User: A methionine on a target loop, flanked by a tyrosine and a glycine, marks this site. The target is a DUF4468 domain-containing protein from Flavobacterium sp. 38-13, and the binder is a 73-residue minibinder.

Target sequence: MKNYYSLAFLFIFFNMNSQIDSLKMNVDGFPKIENQLSGVSKSEIHDRVKSWINRTFREPANVLKAEEKGSYIRIAATSSFTFKYMGNTTYDYDYNVEIDINDESWSYRIFDVSMYRQRIPEYFYDSKGRMRTGKMYLKIRESFLNDVNRIYFSLNEFINK

Starting binder: KKKKKKISDEDEDDIKEVMSFLKKIEKHKELSEKDRKIVERHMKAIESGKVDAKKIDAKIMRILFRAMPHLKD

How do they meet?

Expert: Binder helices 1 and 3 and a loop meet the target around that methionine, Met86, and a helix bearing Lys135, Met136 and Tyr137. All structures and outcomes here are computed, so they are plausible but untested.

User: Can I order the binder with E17R, K55R, R62N and R66F without losing binding?

Expert: No, predicted binding drops sharply. Originally, binder Glu17 hydrogen-bonds to the target's Tyr85 and the backbone of Lys135 and Met136, while binder Arg62 and Arg66 rest on target Thr89 and Tyr116. The variant has no reliable pose. Reversing a charge beside Lys135 may hurt, but no substitution is isolated.

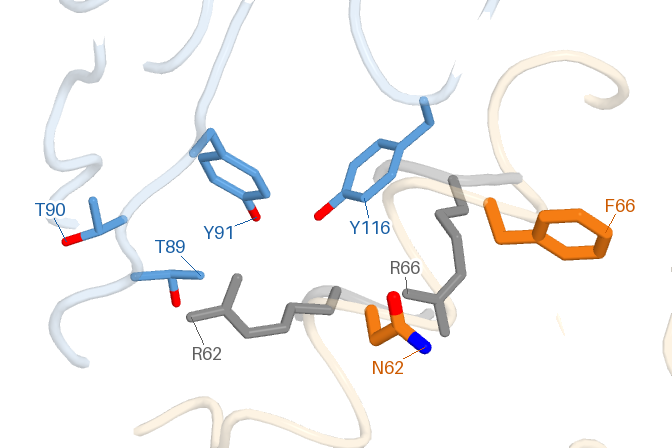
R62N and R66F on the earlier pose near target Thr89, Thr90, Tyr91 and Tyr116, with old side chains gray, new ones orange and target residues blue. Dashes in these pictures mark polar contacts in a single prediction; the text goes by what most predictions agree on, which may be fewer bonds.

User: Evaluate F65Y: better, worse or equivalent?

Expert: A worse binder, by prediction. Binder Phe65 sits among the target's Tyr91, Met115, Tyr116, Tyr123 and Ile140, and with tyrosine the placement becomes uncertain. This largely nonpolar pocket may not accommodate an added hydroxyl.

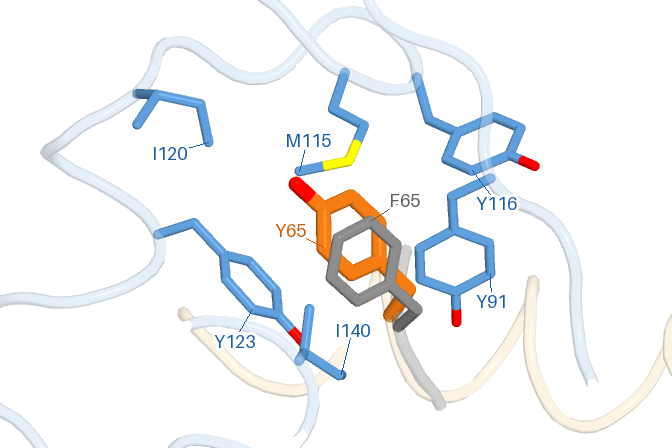
F65Y among target Tyr91, Met115, Tyr116, Tyr123 and Ile140.

User: Do E10Y, D14F, I56W and M68Q weaken the hold?

Expert: Yes, the modelled hold is much weaker, with no dependable pose. Binder Glu10 and Asp14 can no longer form salt bridges with target Lys135. Tryptophan may also crowd target Met86, and glutamine puts a polar group where binder Met68 meets target Ile140. Any of these could contribute.

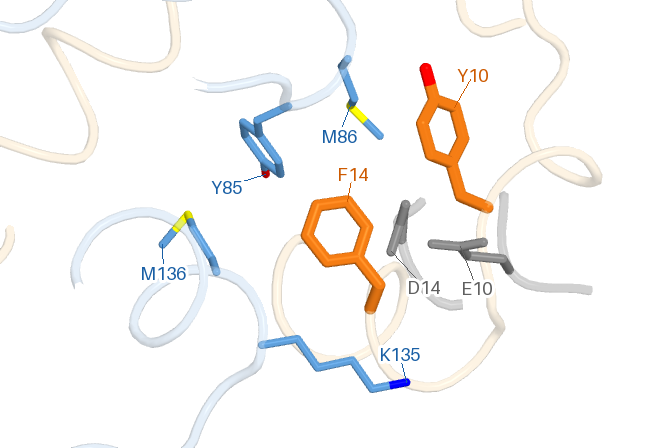
D14F and E10Y near target Tyr85, Met86, Lys135 and Met136.

User: Is it safe to order R62K, F65V and M68L?

Expert: Yes, predicted binding improves, making this the current lead. Lys62 still touches target Thr89 but loses the hydrogen bond to Thr90. Val65 keeps target Tyr91 and Tyr123, Leu68 keeps target Tyr137, and binder Leu64 now reaches target Met136. Smaller side chains may seat helix 3 more comfortably, though credit belongs to the set.

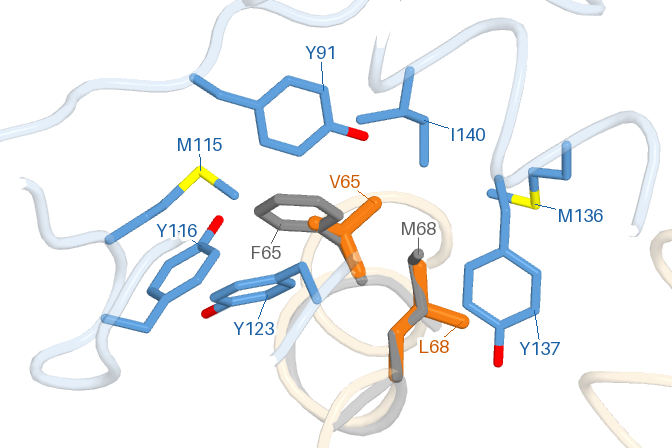
F65V and M68L near target Tyr91, Tyr123, Met136, Tyr137 and Ile140.

User: How does K55N compare with the current lead?

Expert: It is a better predicted binder and is carried forward. Binder Lys55 only grazes target Met86, and asparagine grazes Met86 and Gly87. Asparagine may suit the binder loop's shape, but these faint contacts don't explain the gain.

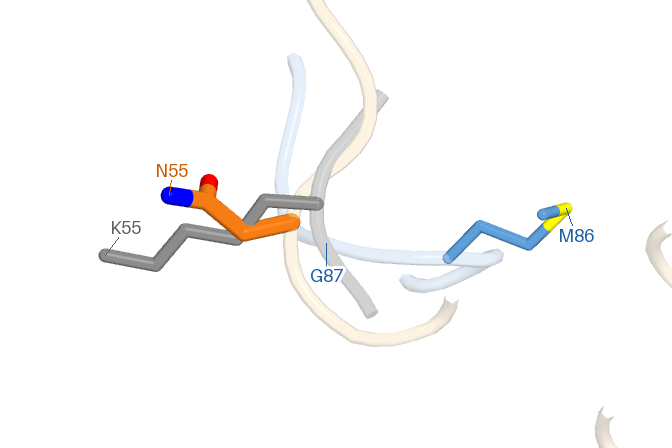
K55N beside target Met86 and Gly87.

User: Does H28Y loosen the grip?

Expert: Yes, greatly, in the prediction. Neither residue at this binder loop position makes lasting contact with the target. Elsewhere, binder Met61 leaves target Tyr85 and binder Leu68 gains target Met136. The cause may lie in the binder's own fold.

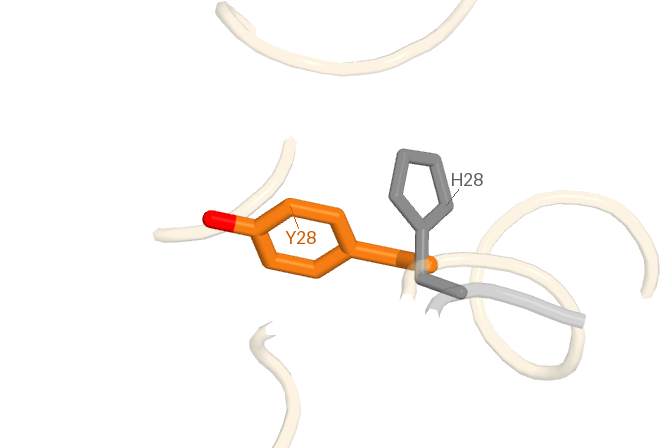
H28Y, with no target residue close enough to draw.

User: Can I order E10I and keep binding?

Expert: No, binding is expected to fall steeply. Binder Glu10 forms a salt bridge with target Lys135, which isoleucine cannot do, and no convincing pose remains. As a lone substitution, this suggests the charge pair matters.

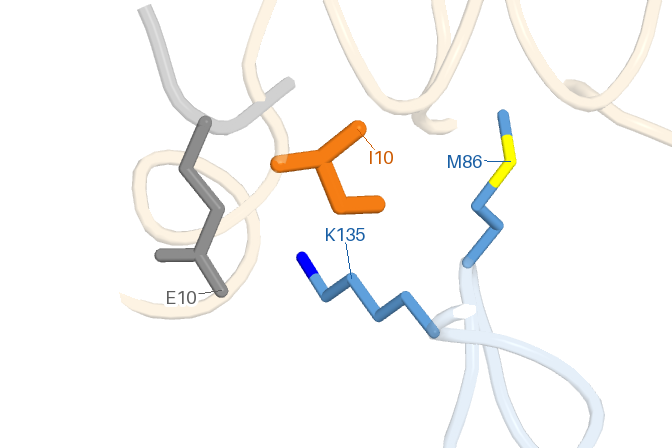
E10I on the earlier pose near target Met86 and Lys135.

User: What is the verdict on V18F with L64V?

Expert: A better binder in the model, and the new current lead. Binder Val18 touches target Tyr85 and Met86, whereas Phe18 lies against Met86 alone. Val64 keeps the contact with target Met136. Aromatic rings pair well with methionine, which may help, but the two effects cannot be separated.

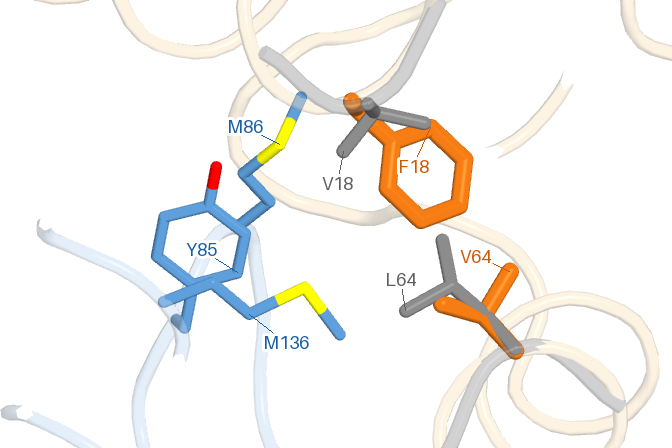
V18F and L64V near target Tyr85, Met86 and Met136.

User: Do K2L, H42E, S48L and I60V reduce the hold?

Expert: No, the predicted hold becomes firmer, and all four are kept. None of these positions steadily touches the target, before or after. Binder Asp14 now hydrogen-bonds to target Tyr85 through its side chain instead of its backbone, and binder Met61 trades target Tyr85 for Thr89. Any benefit is presumably indirect.

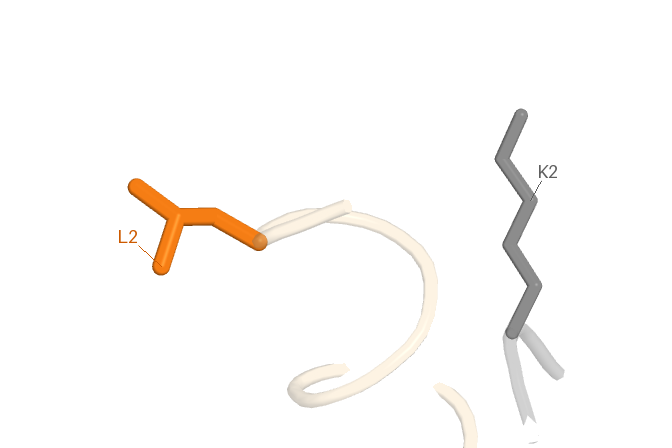
K2L, with the old binder laid onto the new pose and no target residue nearby.

User: Could I order I15M, E17Q, F18S and N55V without a penalty?

Expert: No, computed binding is far poorer, and the pose is unresolved. Serine removes the ring covering target Met86, and glutamine removes the charge of binder Glu17, which bonds to target Tyr85 and the Lys135 backbone. Those seem likelier causes than positions 15 and 55, which only brush the target.

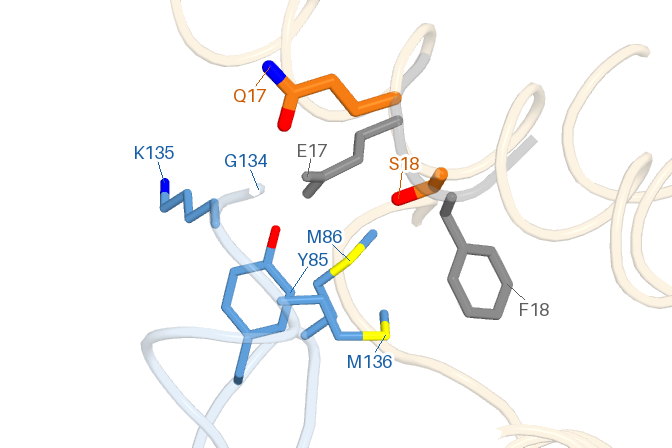
E17Q and F18S on the earlier pose near target Tyr85, Met86, Lys135 and Met136.

User: Evaluate S8T, L31I and I38K.

Expert: A worse predicted binder. Old and new residues all lack stable target contacts, yet binder Asp14 reverts to a backbone bond with target Tyr85, and binder Met61 leaves target Thr89. Lysine in place of isoleucine might unsettle the binder's packing, but the contacts leave the cause open.

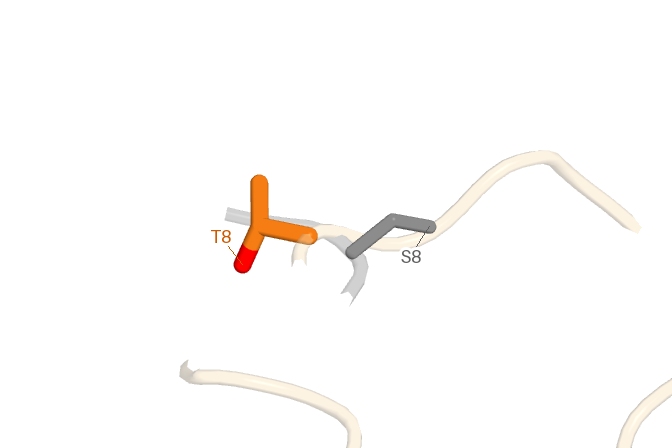
S8T, with no target residue in range.

User: Does K54F weaken the hold?

Expert: Yes, the modelled hold is greatly reduced. Binder Lys54 makes a backbone-to-backbone hydrogen bond with target Gly87. Phe54 loses it and merely skims target Met86 and Gly87. The ring probably shifts the binder loop out of alignment.

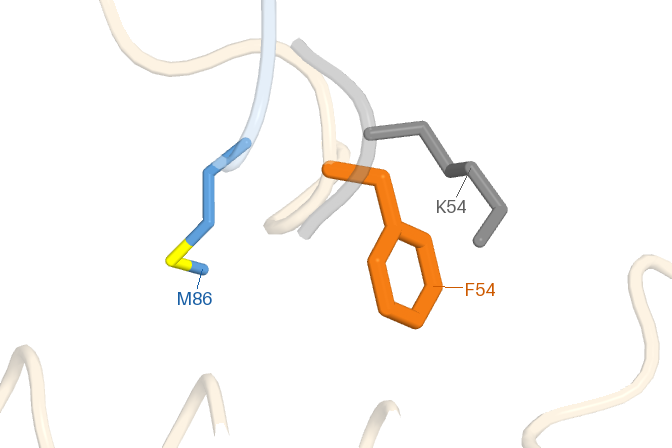
K54F beside target Met86.

User: Can I order D13A, E26L and A58K without losing binding?

Expert: Yes, predicted binding holds about steady, so the current lead stays. Binder positions 13 and 26 have no persistent target contact either way. Ala58 lightly touches target Thr89, and Lys58 adds only a glancing contact with target Asn88, which fits a tolerant edge position.

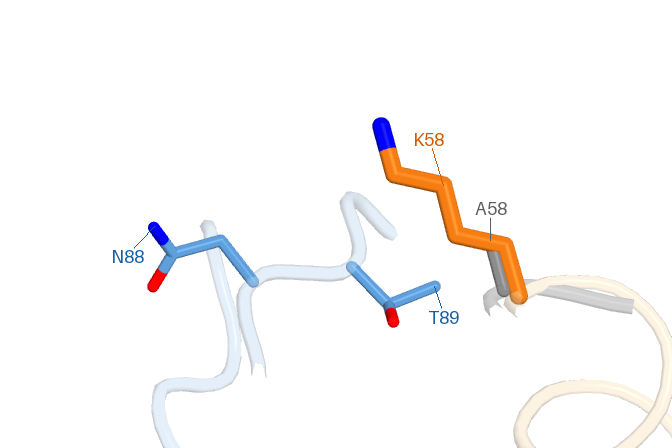
A58K near target Asn88 and Thr89.

User: Is D14I better, worse or equivalent?

Expert: Worse, as predicted. Isoleucine still lies against target Tyr85 and Met86 but lacks Asp14's hydrogen bond to Tyr85 and salt bridge to Lys135. Binder Glu10 loses its bridge too. Nonpolar contact apparently cannot replace this polar network.

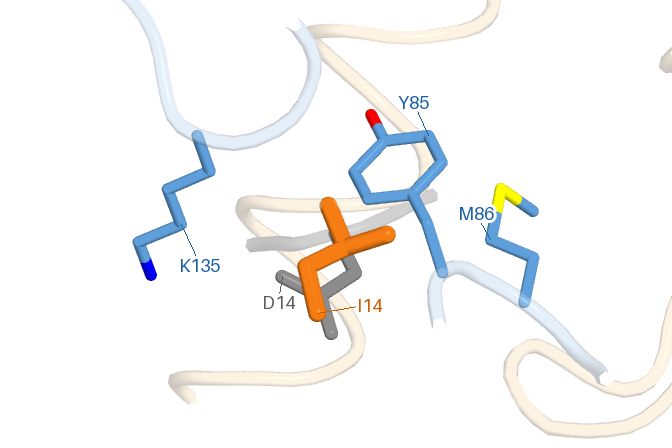
D14I near target Tyr85, Met86 and Lys135.

User: Do I15L and H28Y reduce the grip?

Expert: Yes, the predicted grip is far weaker, and the binder shifts position. Leu15 loses Ile15's faint touch on target Met86, and binder contacts with target Tyr85, Thr89 and Tyr91 drop away. H28Y fares badly alone, so I15L need not be responsible.

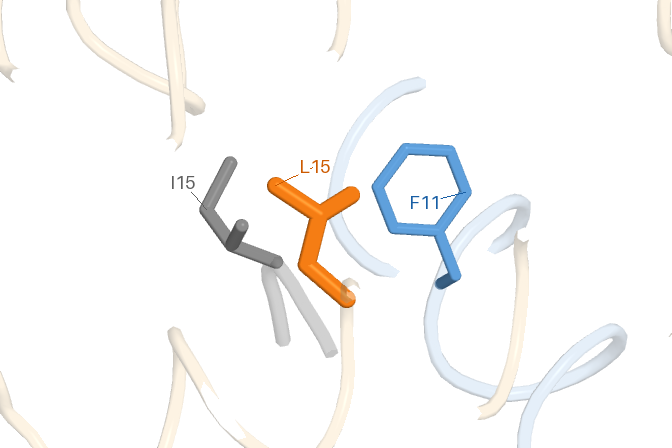
I15L near target Phe11, with the old binder laid onto the new pose.

User: Would D14N, A53Q and I56V be safe to order?

Expert: No, expected binding drops a long way. Asn14 trades the salt bridge with target Lys135 for a neutral hydrogen bond. Val56 still touches target Met86 but loses Ile56's backbone bond to it, while position 53 remains marginal. Both losses are plausible causes.

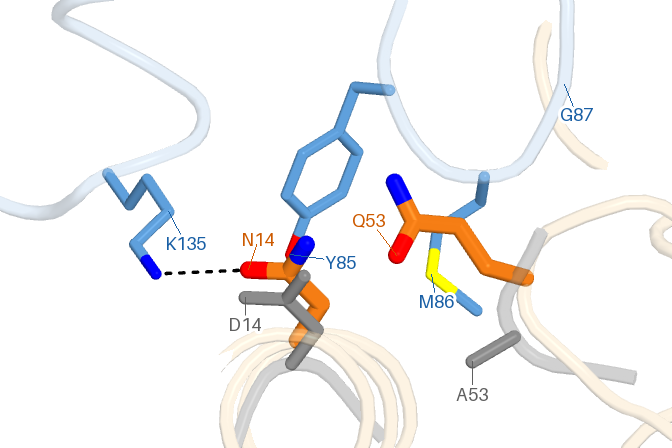
D14N and A53Q near target Tyr85, Met86, Gly87 and Lys135.

User: Which design is best overall?

Expert: The one carrying K2L, V18F, H42E, S48L, K55N, I60V, R62K, L64V, F65V and M68L. It is predicted to bind far better than the start, with a confidently modelled interface.

Final binder: KLKKKKISDEDEDDIKEFMSFLKKIEKHKELSEKDRKIVEREMKAIELGKVDAKNIDAKVMKIVVRALPHLKD

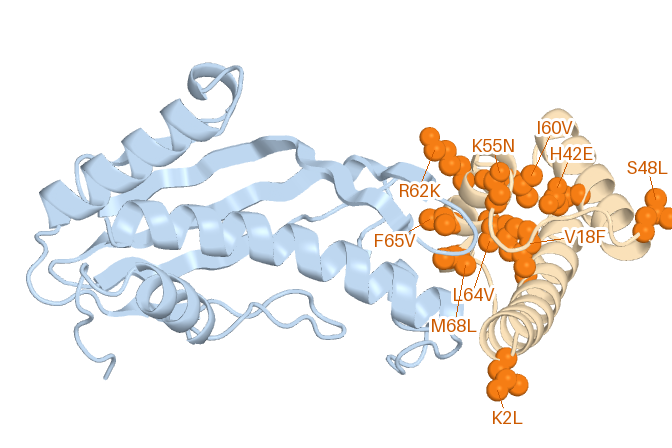
The final complex, with the target pale blue, the binder pale orange and substituted side chains as orange spheres.

User: What does this target want from a binder?

Expert: The predictions favor acidic residues at binder positions 10, 14 and 17, facing target Lys135 and Tyr85. The evidence is most direct for Glu10 and Asp14, each substituted alone. They also favor nonpolar cover for target Met86, from binder Phe18 and Ile56, and a binder loop whose backbone at Lys54 and Ile56 pairs with target Gly87 and Met86.

On helix 3, they favor modest nonpolar side chains: Met61 and Val64 against target Met136, Val65 against target Tyr91 and Ile140, and Leu68 against target Tyr137. Binder Phe21 also covers Met136 and Tyr137, while binder Lys62, Arg66 and Pro69 meet target Tyr91, Tyr116 and Tyr123, though none of these is varied alone.

They argue against neutralizing the acidic patch, phenylalanine at binder position 54, and tyrosine at 65 or at 28, even though that last position makes no steady contact with the target.